The target is a Toprim domain-containing protein from Sphingomonadaceae.

Target sequence: MLASFEPALLVAMRKAGAIAAIQRIFLDPSTADYTEKRVLGQAIGAAWTNGPPGKTIGICEGFETAAAYTSLTGIQAWATMGAKRFHQVDIPASVETVILLADNDAEGRRARERAAETYRRPGLAIETEWPPFRMNDWAQLLKR

Starting nanobody, numbered sequentially along the chain: EVQLVESGGGLVQAGGSLRLSCVASGISISNITMAWYRQPPGNERDWVATIRRSRTYYADSVKGRFTVSRDNAKNTLYLQMNSLEPEDTATYYCWDQRDEIWGQGTLVTVSS

Computed backbone of the complex, before any changes:
Amino acid sequence: MLASFEPALLVAMRKAGAIAAIQRIFLDPSTADYTEKRVLGQAIGAAWTNGPPGKTIGICEGFETAAAYTSLTGIQAWATMGAKRFHQVDIPASVETVILLADNDAEGRRARERAAETYRRPGLAIETEWPPFRMNDWAQLLKR
Amino acid sequence: EVQLVESGGGLVQAGGSLRLSCVASGISISNITMAWYRQPPGNERDWVATIRRSRTYYADSVKGRFTVSRDNAKNTLYLQMNSLEPEDTATYYCWDQRDEIWGQGTLVTVSS
């Protein structure tokens, strides 16, 4: 039997401050491109977070987008780590505004529409921001 | 076209106050997200404050001391800086989210 070790990025996803899932992002060792993503644990409701919730949070699909938005604006952004979970984050009751930061493509637009309906609740403002200048996501701003 | 011009920097003693201005031309700032950054000597740019719609956001290091605001009639973004400390010494830049542009910066030096 041949054993091999593949490089992977581990991304913790939290619910109510506790780790609920880990997404493993496997990388091609020669190119550093993604080869596969696998989730361990309970990802529904969870997100990659950059700290305790403020009164405003952004919701992004990828953690790179979330990190970029926070770097650019100072506003906390959380990452669902998958388009299908974009509408599935447990939004703390203390949050007063959610900014939907969906990818600017057909899948992202559908994800945003579903999330806008799903997150509806009294006391929560739901807003949308698209990346500027035909960019797909906010992470592309940092590469310029 | 679109330009951002910062002003109001200078030398101030610790505990003092300054108000920075960022005058925009070629764009109305009333409905876009604007931010202030600062770059201390020999360091990278750090986020300071953001104004988005009617809400303001601040880095922990400046909360309670700095206030970001805008005057739509003058198309000007402001940063009121109170209780200045030597650690606030930096070149301050304003940033326009829509166009992804920066001003030229204005230097603030806080002496002890």

All structures and binding effects here are computed predictions, and nothing has been measured.

We begin with Y57G+D99E. The binder's Tyr57, in CDR2, hydrogen-bonds to target Thr56 and rests against Thr56 and Ile75, while its Asp99, in CDR3, only grazes target Phe133. The pair is expected to reduce affinity. No reliable binding pose emerges; losing the ring is a plausible cause, though the mutations are not separated.

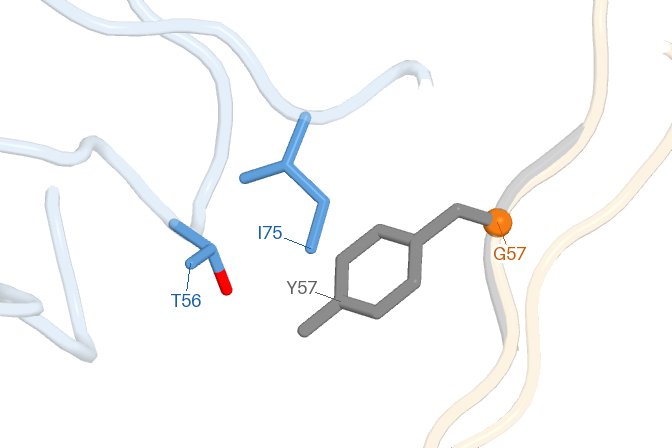
Y57G, overlaid on the parent's pose near Thr56 and Ile75, with the old side chain gray, the new residue orange and the target blue. These views use one predicted model apiece and draw its polar contacts as dashes; the description keeps to bonds found in a majority of the models.

Round two tries R53K+E100I. Arg53 in CDR2 forms a salt bridge with target Glu127. Glu100 in CDR3 forms one with target Arg144 and lies against Pro132, Phe133, Met135 and Leu141. By the model, this variant is more likely to bind, and it becomes the parent. Both bridges disappear, but Lys53 still touches Glu127, and Ile100 meets Pro132 and Leu141. That greasy patch may prefer a hydrocarbon to a charge, although either mutation could be responsible.

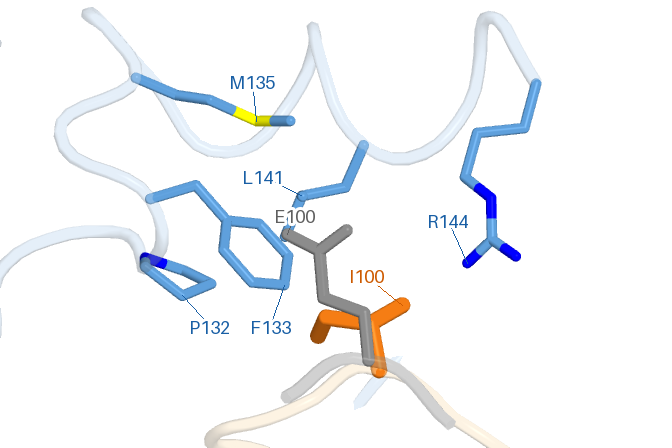
E100I beside target Pro132, Phe133, Met135, Leu141 and Arg144.

Next, W95H changes a CDR3 tryptophan that leans on target Leu72. Predicted affinity falls. Histidine hardly reaches Leu72, so the smaller, more polar ring probably covers it too poorly.

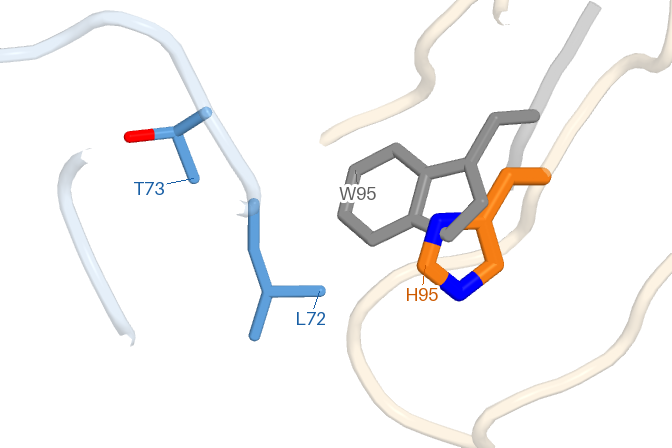
W95H beside target Leu72 and Thr73.

Y57R+D99L replaces the ring over target Thr56 and Ile75, along with an aspartate that has no lasting contact. This is expected to reduce affinity sharply, and the model finds no convincing pose. A flexible, charged arginine may be a poor cover for Ile75, but Leu99 could contribute.

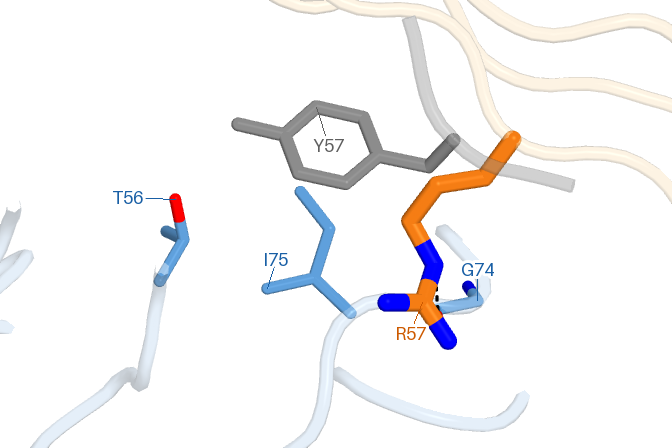
Y57R near target Thr56, Gly74 and Ile75.

T50L+R55K alters two CDR2 residues. Thr50 hydrogen-bonds to the backbone of target Thr73, and Arg55 hydrogen-bonds to target Thr97 and pairs with Glu127. Binding becomes far less likely, by the model, with no dependable pose. Leucine lacks threonine's hydroxyl, whereas lysine keeps the charge, so suspicion falls mainly on position 50.

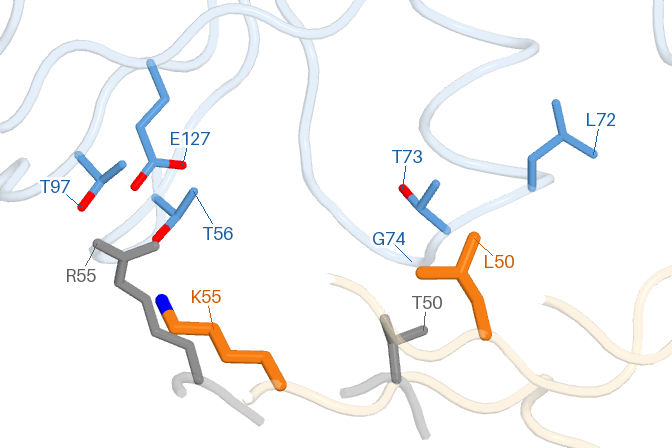
T50L+R55K near target Thr73, Thr97 and Glu127.

In R55N+Q97R, Arg55 again starts beside target Thr97 and Glu127, while Gln97 in CDR3 hydrogen-bonds to target Glu129 and touches Trp138. The model predicts lower affinity. Asn55 merely brushes target Thr56. Arg97 keeps Trp138, forms a salt bridge with Glu129 and bonds to the Trp130 backbone. Those attractive contacts bring no net gain, and we cannot yet say which mutation is costly.

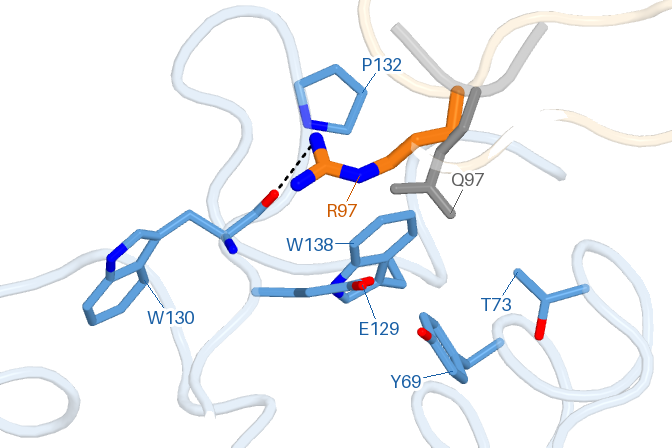
Q97R among target Glu129, Trp130 and Trp138.

Round seven is R52H+Y57I. Arg52 in CDR2 lies on target Ile99 and forms salt bridges with Glu127 and Glu129; Tyr57 covers target Thr56 and Ile75. A large loss of affinity is predicted, and the pose is uncertain. Histidine is shorter and mostly neutral, and isoleucine has no flat face, so both may matter.

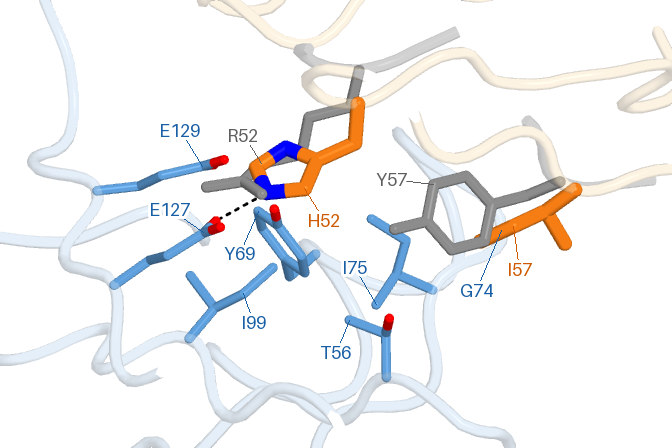
R52H+Y57I near target Thr56, Ile75, Ile99, Glu127 and Glu129.

R52K changes only that arginine, the partner of target Ile99, Glu127 and Glu129. By the model, the variant is much less likely to bind. Yet lysine retains both salt bridges and the Ile99 contact, so the contacts do little to explain this. Arginine's broad, flat end may matter beyond its charge.

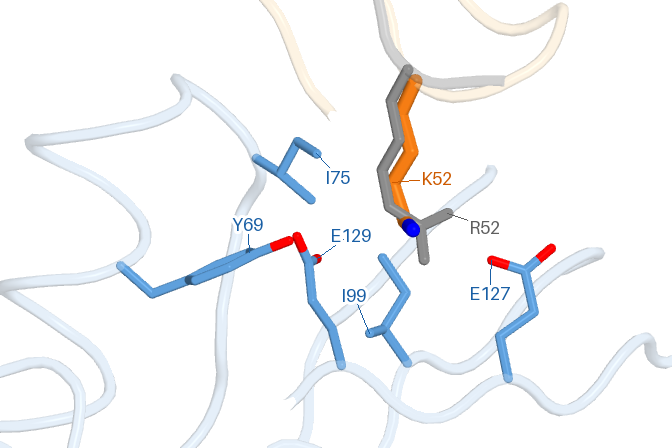
R52K beside target Ile99, Glu127 and Glu129.

D99Y acts on the CDR3 aspartate that has no steady partner. It is expected to enhance affinity, and we carry it forward. Tyr99 settles against target Phe133, probably adding useful aromatic packing. Nearby, the binder's Gln97 trades its hydrogen bond to target Glu129 for one to the Trp130 backbone.

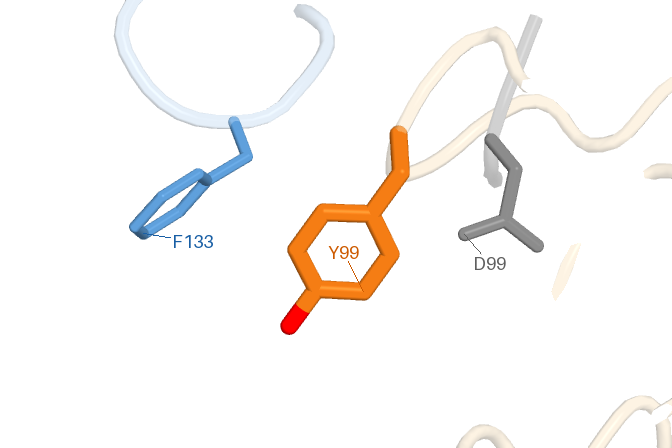
D99Y beside target Phe133.

Now consider T50L+Q97E. Thr50 bonds to the target's Thr73 backbone, and Gln97 contacts target Glu129, Trp130 and Trp138. Predicted affinity drops steeply, and no trustworthy pose remains. Leucine cannot supply the hydrogen bond, and glutamate would bring a negative charge near Glu129; either could account for it.

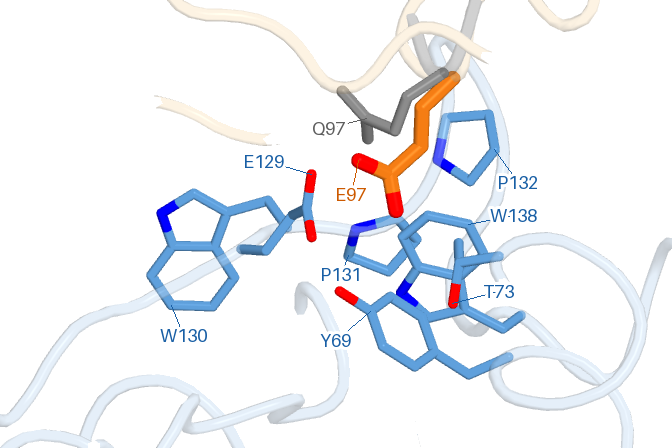
Q97E, overlaid on the parent's pose near target Glu129, Trp130 and Trp138.

Y57L+Y99L swaps out two rings, one on target Thr56 and Ile75, the other on target Phe133. The model makes binding far less likely. Leu57 keeps only Ile75, Leu99 scarcely reaches Phe133 or Leu141, and the binder's Arg55 loses its bridge to target Glu127. Hydrophobicity alone seems insufficient at one or both positions.

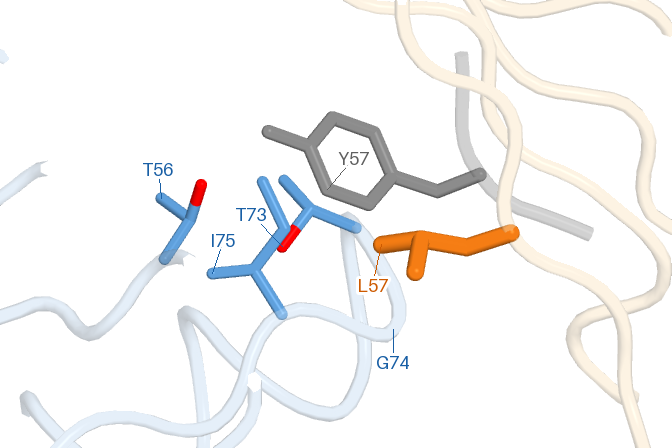
Y57L near target Thr56 and Ile75.

Round twelve brings R52Y+Y57F, changing the arginine at target Ile99, Glu127 and Glu129 and the tyrosine bonded to target Thr56. Expected affinity is about the same, so the parent stays. Tyr52 spreads across target Ile75, Ile99 and both glutamates, hydrogen-bonding to Glu127. Phe57 keeps the packing on Thr56 and Ile75. A broad side chain may substitute for charge at 52, though the mutations could offset each other.

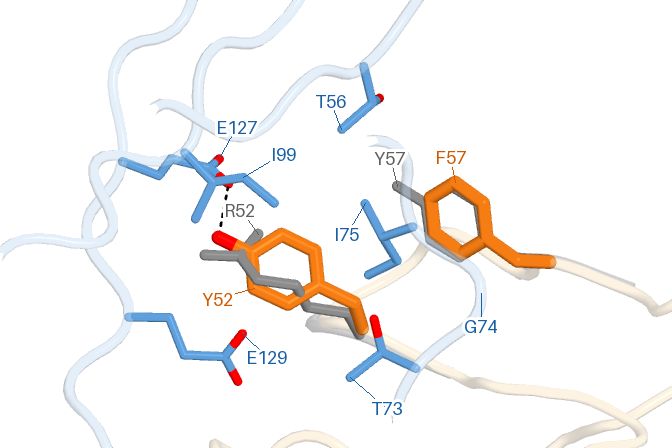
R52Y+Y57F near target Thr56, Ile75, Ile99, Glu127 and Glu129.

Y57F+I100M removes the hydroxyl bonded to target Thr56 and replaces the isoleucine on target Pro132 and Leu141. This combination is expected to enhance affinity and becomes the parent. Phe57 holds Thr56 and Ile75, while Met100 keeps its predecessor's partners and also reaches target Leu72. The binder's Gln97 lets go of target Trp130 and Trp138. Methionine's reach may help, but neither mutation is tested alone.

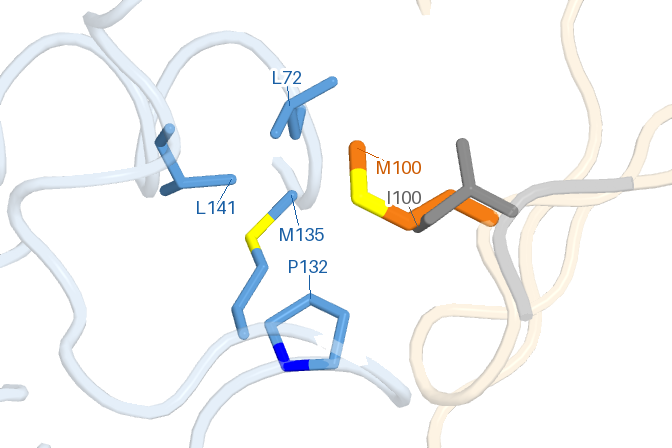
I100M among target Leu72, Pro132, Met135 and Leu141.

With R52S+F57Y, we change the arginine spanning target Ile75, Ile99, Glu127 and Glu129, and the ring over target Thr56 and Ile75. A much weaker complex is predicted. Tyr57 regains its hydrogen bond to Thr56, but Ser52 only skims the glutamates, and the binder's Arg55 loses its bridge. Since earlier parents carried Tyr57, the tiny serine is the likelier cause.

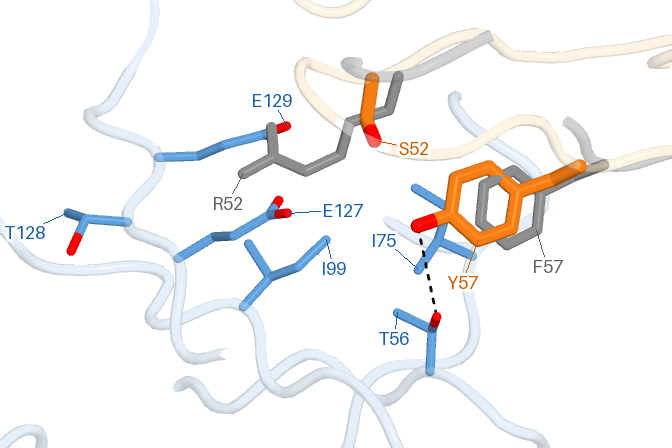
R52S+F57Y near target Thr56, Ile75, Ile99, Glu127 and Glu129.

T50E replaces the threonine that nestles against target Thr73 and bonds to its backbone. By the model, binding is far less likely, and no clear pose is found. Glutamate, like leucine, is bigger and lacks the hydroxyl, suggesting a tight site that needs a small hydrogen-bonding residue.

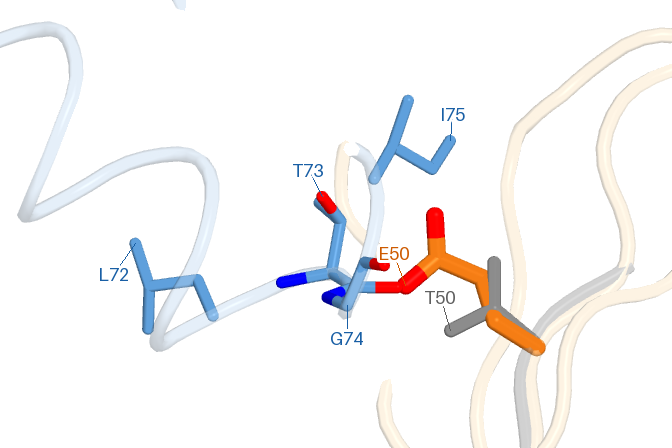
T50E, overlaid on the parent's pose near target Leu72, Thr73, Gly74 and Ile75.

F57A removes the ring lying on target Thr56 and Ile75. This is expected to reduce affinity greatly. Ala57 only brushes target Gly74, and the binder's Arg52 slips off target Ile99. The ring probably both covers this surface and steadies nearby contacts.

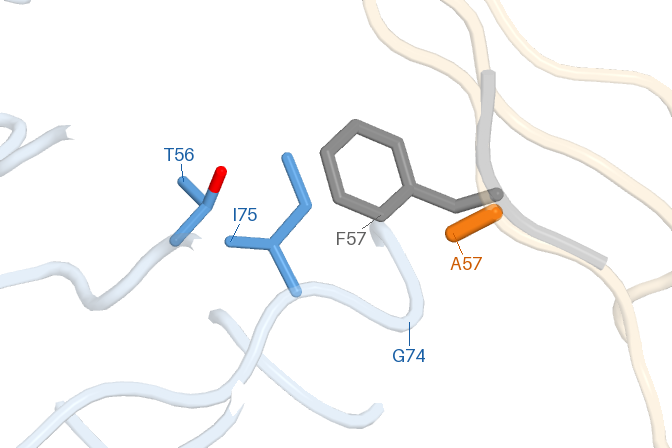
F57A near target Thr56, Gly74 and Ile75.

R55N now comes alone, replacing the arginine that touches target Thr97 and pairs with Glu127. Predicted affinity is essentially unchanged, and we keep the parent. Asn55 makes only glancing contact with target Thr56 and Thr97, so the bridge appears dispensable here. That points toward Q97R as the cost in round six, although the parent was different.

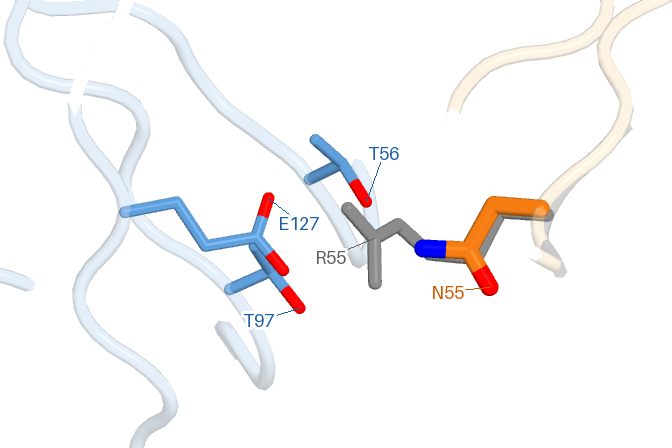
R55N near target Thr56, Thr97 and Glu127.

F57M again changes the ring on target Thr56 and Ile75. The model rates the variant much less likely to bind. Met57 keeps Ile75 but loses Thr56, as leucine did, suggesting that it takes an aromatic face to span both.

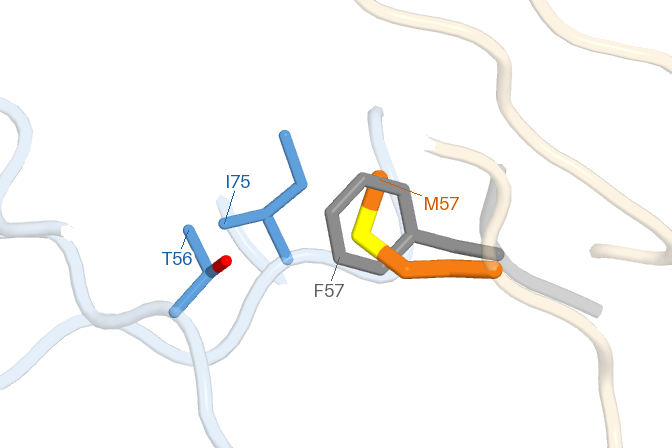
F57M beside target Thr56 and Ile75.

The best design is therefore the one from round thirteen, carrying R53K+Y57F+D99Y+E100M relative to the start. It is predicted to bind far better than the starting nanobody, with moderate confidence in the modelled interface.

Final sequence: EVQLVESGGGLVQAGGSLRLSCVASGISISNITMAWYRQPPGNERDWVATIRKSRTFYADSVKGRFTVSRDNAKNTLYLQMNSLEPEDTATYYCWDQRYMIWGQGTLVTVSS

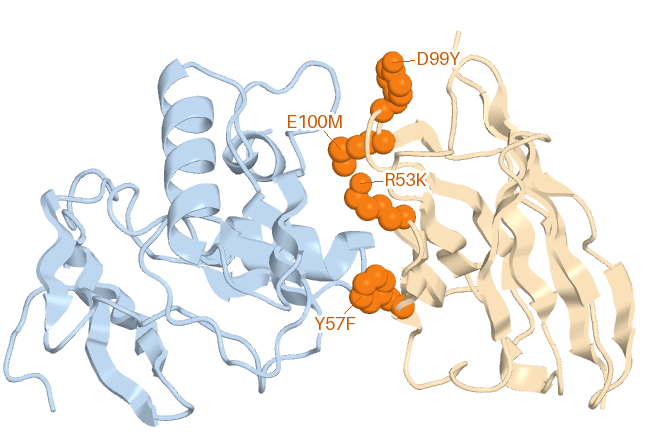
The final complex, with the target pale blue, the binder pale orange and the changed side chains as orange spheres.

So what does this target want? Along its Ser71 to Gly74 stretch, the predictions favor small, hydroxyl-bearing Thr50 and large Trp95 on the binder. Framework residues Tyr37 and Trp47 also bond to that backbone, but were never varied. Over target Thr56 and Ile75, they favor an aromatic ring at binder position 57, with the hydroxyl optional. At target Ile99, Glu127 and Glu129, they favor a long, broad residue at 52: arginine, or perhaps tyrosine. In CDR3, they favor Tyr99 against target Phe133 and, less certainly, a hydrophobic residue such as Met100 against target Leu72, Pro132 and Leu141.

The predictions argue against bulk or negative charge at binder position 50, lysine or short side chains at 52, non-aromatic residues at 57, histidine at 95 and, tentatively, a charge in place of Gln97. Salt bridges from 53, 55 and 100 appear expendable, so in these models, fitting the target's surface counts for more than pairing its charges.